# Mutating a minibinder against phosphinothricin acetyltransferase

The target was phosphinothricin acetyltransferase from Alphaproteobacteria.

Target sequence: MILRPPRPRDAAEITAIQSEGLATGHASFREMPLDWDSFHDGYPLAVVAEDQGIVVGWSALSATSTRDVYAGVGEVSTYVSARGQGRGLGRALLHRLVTESEAQGWWTLIAQIFPENVASLALHRACGFAPLGVRRGLGRMSYGPMSGTWRDVAFLERRSAVAGQ

Starting binder: MELELTLKEIEEKYGHKFSKDLDFKKNYKKFIKKNGKKKQKLFHQLFANYVVYVKLGIKDPNYKFKIKE

Backbone model:
């Protein structure tokens, strides 16, 4: 098992892993997975988990605002393939992303999680995120098993003890 | 239900040939048009397995994909 930066050759694996998560209906409002260009352009920091030459999971952060005052506030996304399940990869990936984000000066990380995604809630809490609340009926699903449903979104936050001090 | 199928058996069962360029959108659109949106979860599983198959360079025609239908 190797944790490393993503490379262009990982594109199909990254897309496939995200598509599996999206298909549950509890990962994101996004209907379609990202291609490489969108992934690379949207995630200034990302980590993949490689097992025996195959990417089995990834975690990444994106900026939350164009305002300079919030430049160190990032939003995290973590996906683990079915092949990578049951091995603590989500925790390993997110922990590594958090550590690297602090080294790069990201002082606050947020996560927006559908309450039905109990595993993701547990994962983020294990990595030091605290729930701030639930935003009720925030958006309407356009795809999958929850299509047409207005979704609550749990809002979680981790303030770094080392960055932005 | 769990099934163990070769690539050829998958292609015949679902009427779909995955492209070696691993293009998600092309494969998704063609598969869903043929099999319907209720099979989208199955598609994601099949595509992910095919990506691994190609990346490992598997040439064995008897290689079996493990899938849940």
């Amino acid at each position: 098992m190797i944790l490393r930066p993503p490379r262009p050759r990982d594109a199909a694996e990254i897309t496939a892993i995200q598509s599996e998560g999206l298909a549950t209906g509890h990962a994101s409002f996004r209907e379609m997975p990202l291609d490489w260009d969108s992934f690379h352009d949207g995630y200034p920091l990302a980590v993949v988990a490689e097992d025996q030459g195959i990417v089995v999971g990834w975690s990444a952060l994106s900026a939350t605002s164009t305002r300079d005052v919030y430049a160190g506030v990032g939003e995290v996304s973590t996906y683990v393939s079915a092949r990578g399940q049951g091995r603590g990869l989500g925790r390993a990936l997110l922990h590594r992303l958090v550590t690297e984000s602090e080294a790069q000066g990201w002082w606050t990380l947020i996560a927006q999680i559908f309450p039905e995604n109990v595993a993701s809630l547990a994962l983020h809490r294990a990595c030091g995120f605290a729930p701030l609340g639930v935003r009720r009926g925030l958006g309407r699903m356009s795809y999958g098993p929850m299509s047409g449903t207005w979704r609550d979104v749990a809002f979680l936050e981790r303030r770094s003890a080392v960055a932005g001090q | 239900m769990e099934l163990e199928l070769t690539l050829k058996e998958i292609e015949e069962k679902y009427g779909h040939k995955f492209s070696k360029d691993l293009d998600f959108k092309k494969n998704y659109k063609k598969f869903i048009k043929k099999n319907g949106k209720k099979k989208q979860k199955l598609f994601h599983q099949l595509f992910a397995n095919y990506v691994v198959y190609v990346k490992l360079g598997i040439k064995d025609p008897n290689y079996k994909f493990k899938i849940k239908e």

Every structure and binding outcome here comes from prediction, not measurement.

## Leu22Met/Lys41Trp/Asn49Phe

Due to Leu22Met/Lys41Trp/Asn49Phe, the predicted interaction was undermined, and the starting design remained the current lead. Met22 rested on the target's Ala12, as leucine had. Trp41 packed against the target's Ala23 and Pro145, where lysine had only grazed Ala23, while Phe49 found no stable partner. The binder's Phe24 lost touch with the target's Ser19, but new contacts also formed elsewhere, leaving no clear cause.

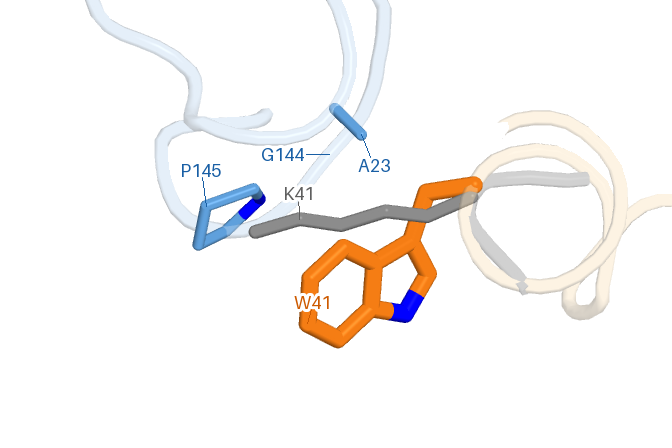
Lys41Trp near the target's Ala23, Gly144 and Pro145, with the old side chain gray, the new one orange and target residues blue. Only one of the repeated predictions is pictured each time, with dashes for its possible hydrogen bonds; the discussion ignores those that don't recur across predictions.

## Lys41Leu/His44Val/Leu56Val

With Lys41Leu/His44Val/Leu56Val, predicted affinity rose, and this variant became the current lead. Leu41 settled onto the target's Ala23, whose methyl group plausibly suits a nonpolar neighbor. Val44 gave up histidine's hydrogen bond to the target's Ser19 and packed against Ser19 and Glu20, so that bond was evidently dispensable. Val56 kept the contact with the target's Ile54.

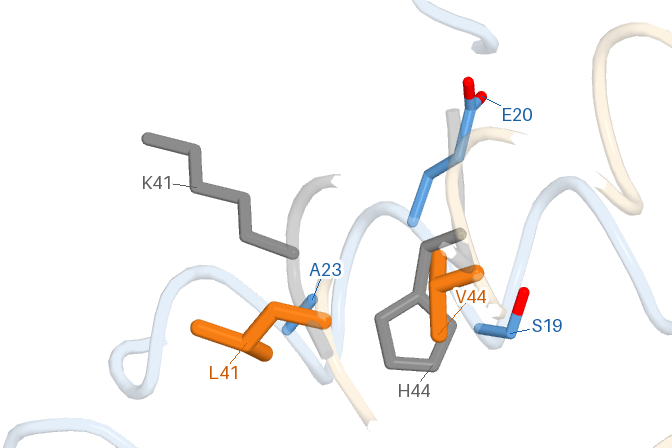
His44Val and Lys41Leu beside the target's Ser19, Glu20 and Ala23.

## Phe24Tyr/Lys55Tyr

Predicted affinity after Phe24Tyr/Lys55Tyr was sharply reduced, and no reliable bound structure emerged. In the current lead, Phe24 lay against the target's Thr15, Ser19, Met32 and Pro33. Lys55 formed a salt bridge with the target's Glu13 and a hydrogen bond to its Arg9 backbone. Losing that positive charge could have hurt, as could adding a hydroxyl to the packed ring at 24.

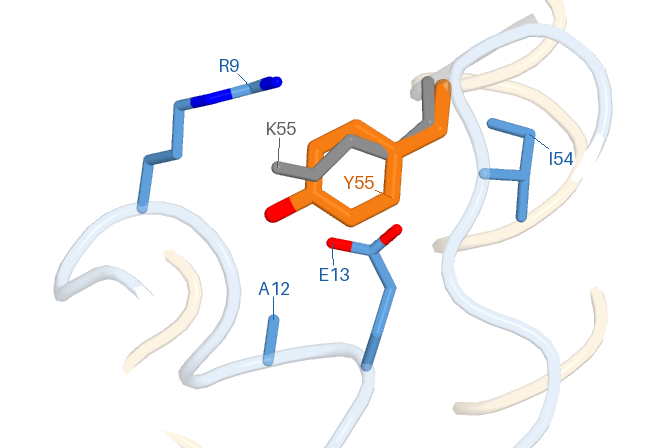
Lys55Tyr overlaid on the earlier pose, near the target's Arg9, Glu13 and Ile54.

## Phe24His/Leu41Ala/Ala48Val/Val52Ala

The Phe24His/Leu41Ala/Ala48Val/Val52Ala variant was predicted to bind far worse and could not be placed with confidence. Histidine made the ring at 24 smaller and more polar. The alanines trimmed side chains that had touched the target's Ala23 and Arg83, while Val48 added bulk where alanine had met its Glu20. Any of these could have contributed.

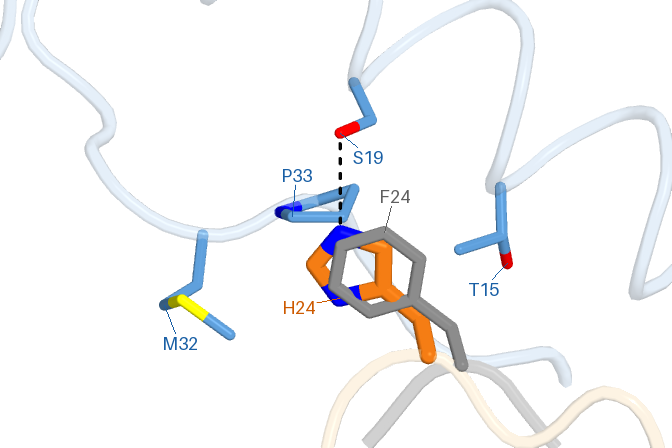
Phe24His among the target's Thr15, Ser19, Met32 and Pro33.

## Leu41Ile/Val56Leu

Judged against the current lead, the predicted effect of Leu41Ile/Val56Leu was an improvement, and both mutations were carried forward. The contacts offered little explanation. Ile41 only brushed the target's Ala23, and the restored Leu56 packed on its Ile54, just as valine had. Leucine's longer reach may have given a better fit.

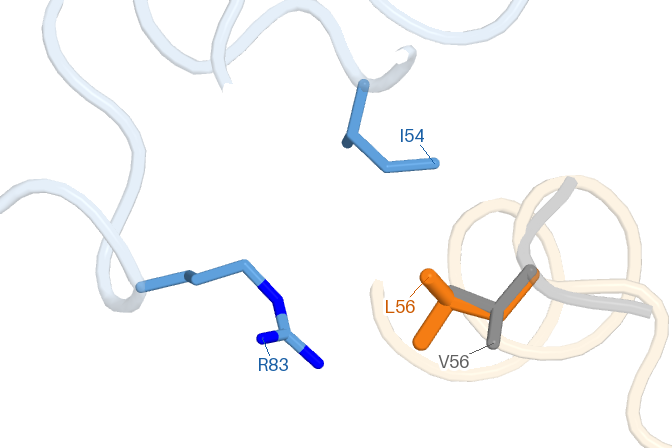
Val56Leu next to the target's Ile54 and Arg83.

## Phe24Leu/Ala48Ser

Due to Phe24Leu/Ala48Ser, the modelled interaction was severely undermined. Leu24 still touched the target's Thr15 and Pro33 but no longer reached Ser19 or Met32, suggesting that a smaller hydrophobic group could not cover the same surface as the ring. Ser48 gained a hydrogen bond to the target's Glu20, though an exposed bond often earns little because water is an equally good partner.

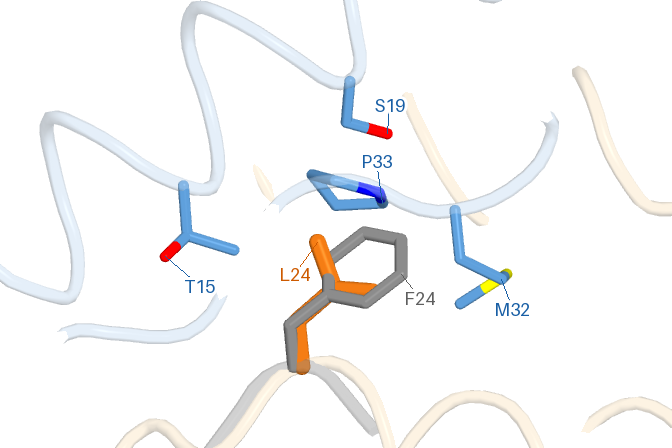
Phe24Leu against the target's Thr15, Ser19, Met32 and Pro33.

## Phe24Leu/Tyr28Lys/Gln40Arg/Lys55Met

With Phe24Leu/Tyr28Lys/Gln40Arg/Lys55Met, predicted affinity fell steeply, and the binding pose was uncertain. Both aromatic rings that had rested on the target's Met32 were gone. Met55 resembled lysine in shape but had no charge to pair with the target's Glu13. Arg40 could in principle have paired with the target's Glu31, which glutamine had grazed, but the variant showed no sign of a rescue.

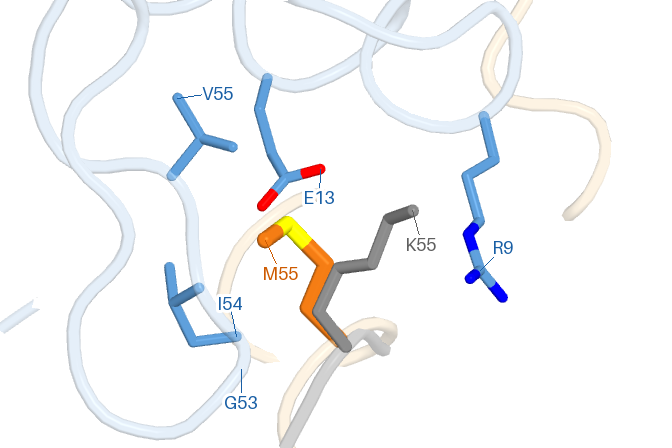
Lys55Met overlaid on the earlier pose, near the target's Arg9, Glu13 and Ile54.

## Phe24Trp/Phe47Leu/Leu56Gln

Predicted affinity after Phe24Trp/Phe47Leu/Leu56Gln was greatly reduced, with no trustworthy model of the complex. Tryptophan kept position 24 aromatic but may have been too large. Leu47 removed the ring that had covered the target's Ala16, and Gln56 replaced the hydrophobic partner of its Ile54 with a polar amide.

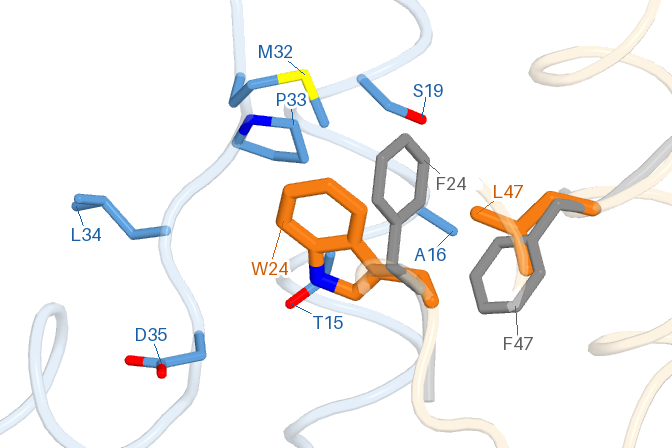
Phe24Trp and Phe47Leu overlaid on the earlier pose, near the target's Thr15, Ala16, Met32 and Pro33.

## Tyr28Lys/Leu56Tyr

The Tyr28Lys/Leu56Tyr variant was predicted to bind much worse, in a shifted pose. Lys28 still touched the target's Met32. Tyr56 kept the contact with the target's Ile54, reached Arg83 and hydrogen-bonded to the Val55 backbone, while the binder's Lys25 gained salt bridges to the target's Asp35 and Asp37.

However, the binder's Phe24 came away from the target's Ser19 and Met32, and its Val44 left Glu20. The new polar contacts apparently did not make up for the disturbed packing.

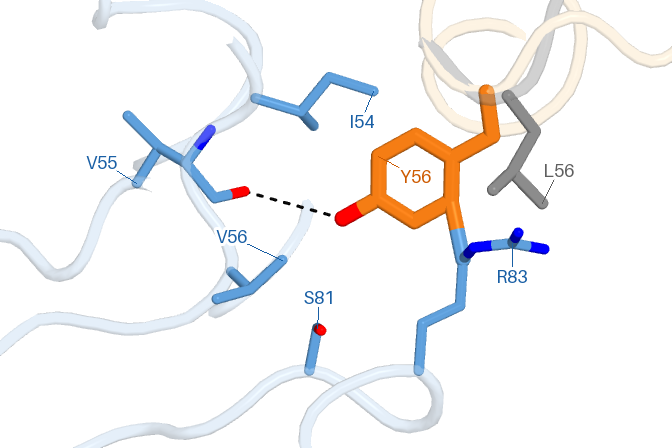
Leu56Tyr near the target's Ile54, Val55 and Arg83, with the old binder overlaid on the new pose.

## Phe24Met/Gln40Lys/Val52Tyr/Leu56Ile

Relative to the current lead, the predicted effect of Phe24Met/Gln40Lys/Val52Tyr/Leu56Ile was a large reduction, and no dependable pose was found. Flexible methionine may have been a poor substitute for the flat ring at 24. But the binder's side chains near the target's Glu31, Arg83 and Ile54 changed too, so none could be judged separately.

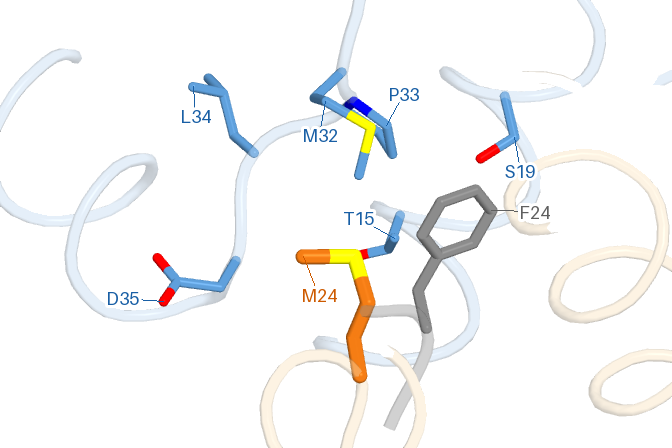
Phe24Met near the target's Thr15, Ser19, Met32 and Pro33.

## Phe24Ser/Ala48Phe

Due to Phe24Ser/Ala48Phe, the predicted interaction was badly undermined, leaving the binder's placement in doubt. Serine removed most of the side chain that had bridged the target's helix at Thr15 and its loop at Met32. Phe48 put a large ring where a methyl group had met the target's Glu20. A gap at one site and crowding at the other were both plausible.

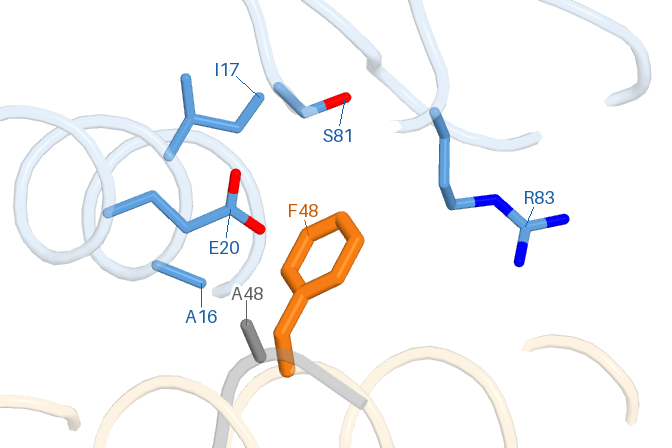
Ala48Phe beside the target's Ala16, Ile17 and Glu20.

## Leu22Ile/Phe24Leu/Gln40Glu/Val44Thr

With Leu22Ile/Phe24Leu/Gln40Glu/Val44Thr, predicted affinity fell a long way, and no convincing pose remained. Ile22 was a modest change beside the target's Ala12, but position 24 again lost its ring. Glu40 risked repulsion from the target's Glu31, and Thr44 introduced a hydroxyl where valine had packed against its Ser19, Glu20 and Ala23.

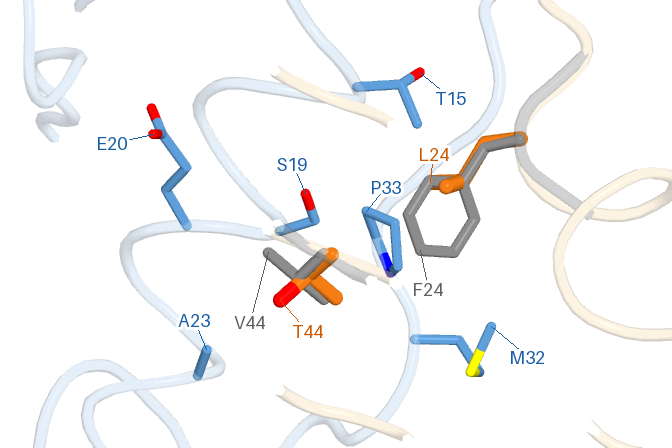
Phe24Leu and Val44Thr overlaid on the earlier pose, near the target's Ser19, Glu20, Ala23 and Met32.

## Leu22Arg/Gln40Met/Ala48Leu/Leu56Val

Predicted affinity after Leu22Arg/Gln40Met/Ala48Leu/Leu56Val was much reduced, and the complex could not be modelled reliably even with the binder's Phe24 intact. Val56 had been tolerated earlier, and Met40 replaced a residue that made little contact. The likelier causes were the charge of Arg22 beside the target's nonpolar Ala12, or the bulk of Leu48 against its Glu20.

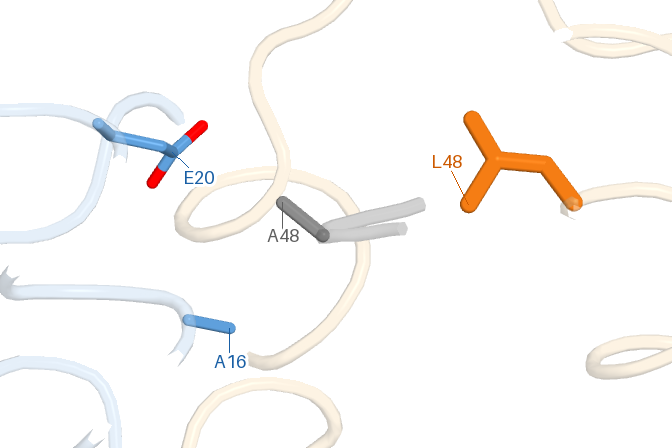
Ala48Leu overlaid on the earlier pose, beside the target's Ala16 and Glu20.

## Phe24Ile/Tyr28Val/Ile41His/Lys55Gln

The Phe24Ile/Tyr28Val/Ile41His/Lys55Gln variant was predicted to bind far more weakly, with no credible pose. Shorter, branched side chains replaced both rings on the target's Met32. His41 brought polarity near the target's Ala23, and neutral Gln55 could not form the salt bridge with its Glu13. Several supports were probably weakened together.

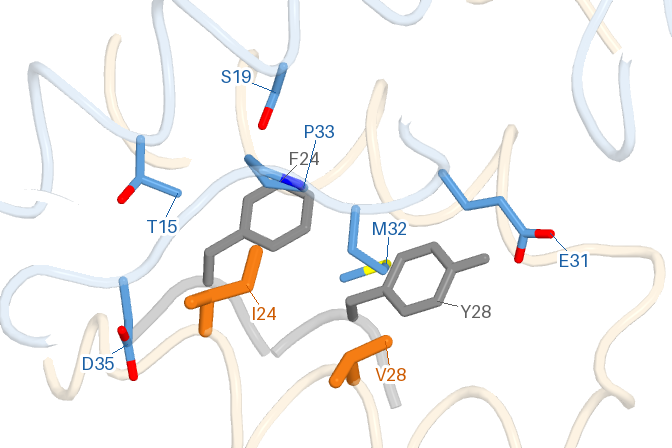
Phe24Ile and Tyr28Val near the target's Thr15, Met32 and Pro33.

## Val51Ile/Lys55His

Compared with the current lead, the predicted effect of Val51Ile/Lys55His was a steep reduction, and the pose was unresolved. Val51 had packed on the target's Ala12 and Glu13, where an extra carbon may not have fitted. Histidine, shorter than lysine and mostly uncharged at neutral pH, was an unlikely salt-bridge partner for that glutamate.

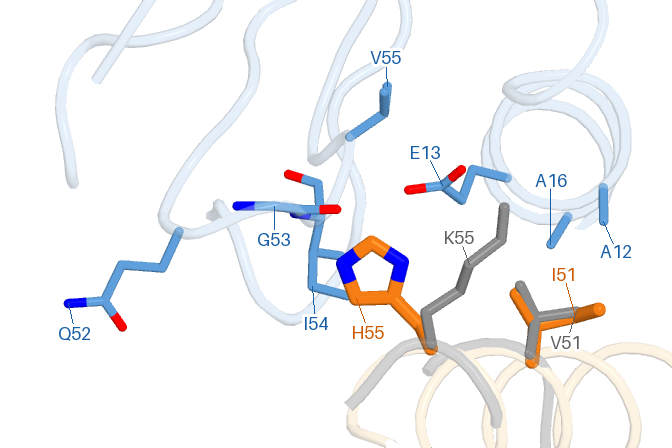
Lys55His and Val51Ile overlaid on the earlier pose, near the target's Ala12, Glu13 and Ile54.

## Leu22Phe/Gln40Leu/Val44Tyr/Val52Tyr

Due to Leu22Phe/Gln40Leu/Val44Tyr/Val52Tyr, the predicted interaction was reinforced, and this variant became the current lead. Phe22 stayed on the target's Ala12. Leu40 packed against the target's Glu31 and Tyr143, where glutamine had only skimmed Glu31. Tyr44 spanned the target's Ser19, Leu22, Ala23 and Tyr143 and hydrogen-bonded to the Glu31 backbone. Tyr52 kept valine's contact with the target's Arg83, added Ile54 and Ser81, and hydrogen-bonded to the Val55 backbone.

The binder's Ile41 also reached the target's Tyr143 and Gly144. Some contacts lapsed, including the binder's Phe24 with Ser19 and its Lys55 with the Arg9 backbone. The broader footprint probably outweighed these losses, though no single mutation could be credited. Tyr52 had also appeared in a much poorer variant alongside Phe24Met, a reminder that a mutation can be masked by its companions.

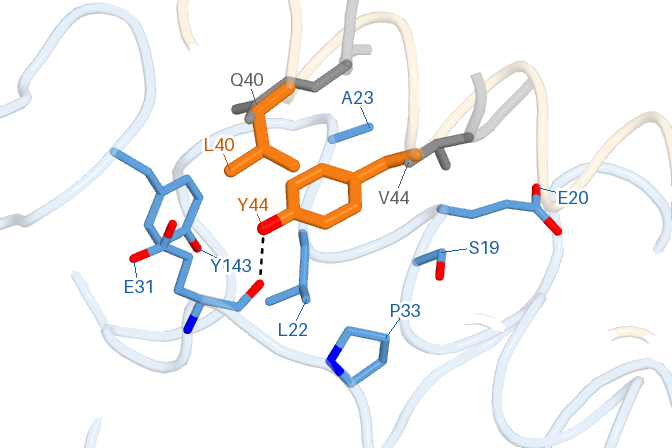
Val44Tyr and Gln40Leu near the target's Ser19, Leu22, Ala23, Glu31 and Tyr143.

## Tyr28Gln/Tyr44Asn/Leu56Phe

With Tyr28Gln/Tyr44Asn/Leu56Phe, predicted affinity fell sharply. Gln28 still touched the target's Met32, and Phe56 packed on its Ile54 and Arg83, which leucine now only grazed. Asn44 contacted only the target's Ser19, with packing and a backbone hydrogen bond, giving up tyrosine's reach to Leu22, Ala23, Tyr143 and Glu31. The binder's Lys37 also lost a salt bridge to the target's Glu31. Weaker coverage of this region seemed the likeliest cause.

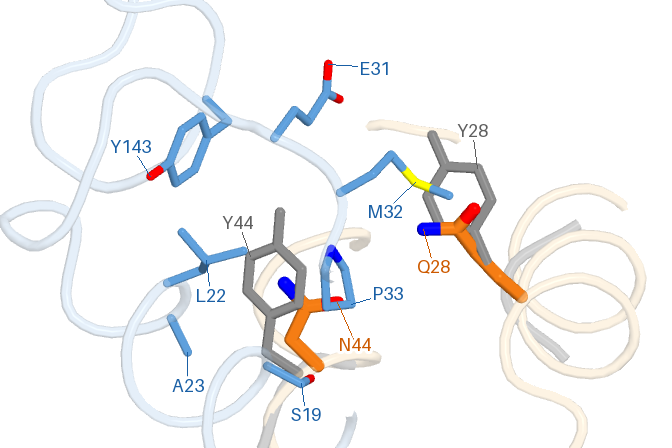
Tyr44Asn and Tyr28Gln near the target's Ser19, Glu31, Met32 and Tyr143.

## Phe22Leu/Phe47Ile/Val51Asn/Tyr63Met

Predicted affinity after Phe22Leu/Phe47Ile/Val51Asn/Tyr63Met was heavily reduced, without a well-defined pose. Leu22 had served in earlier leads, and Tyr63 had made only glancing contact with the target's Arg83. Suspicion therefore fell on Ile47, which removed the ring over the target's Thr15 and Ala16, and Asn51, which replaced the nonpolar partner of its Ala12 and Ala16 with an amide.

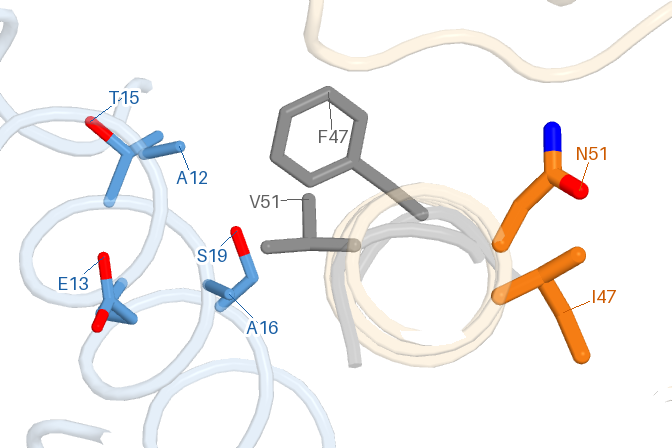
Val51Asn and Phe47Ile overlaid on the earlier pose, near the target's Ala12, Thr15 and Ala16.

## The best design and what the target wants

The best design carried Leu22Phe/Gln40Leu/Lys41Ile/His44Tyr/Val52Tyr relative to the start. It was predicted to bind far better than the starting binder, with a confidently modelled interface.

Final binder: MELELTLKEIEEKYGHKFSKDFDFKKNYKKFIKKNGKKKLILFYQLFANYVYYVKLGIKDPNYKFKIKE

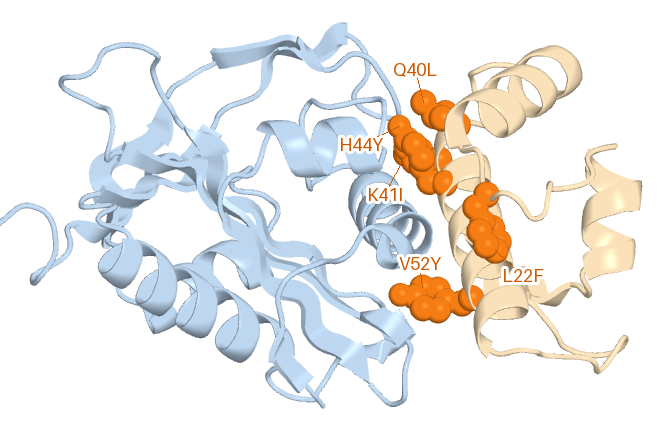
The final complex, with the target pale blue, the binder pale orange and side chains that differ from the start as orange spheres.

The predictions favored nonpolar packing along the target's helix from Ala12 to Ala23, supplied by the binder's Phe22, Phe47, Val51 and small Ala48. Beside these, the binder's Phe24 bridged the target's Thr15, Met32 and Pro33, with Tyr28 also on Met32. Every variant that replaced Phe24 fared far worse, though always with other mutations present.

Toward the edges, the predictions favored tyrosines at binder positions 44 and 52, each combining broad packing with a hydrogen bond to the target's backbone. Hydrophobic residues at 40 and 41 suited the target's Tyr143, and positive charges at 37 and 55 paired with its Glu31 and Glu13.

The changes to avoid, going by these combined mutations, were replacing the rings at binder positions 24, 28 and 47, enlarging 48, altering Val51, shrinking Tyr44 and removing the charge at 55. Extra polar contacts did not rescue predicted binding when the central packing was disturbed.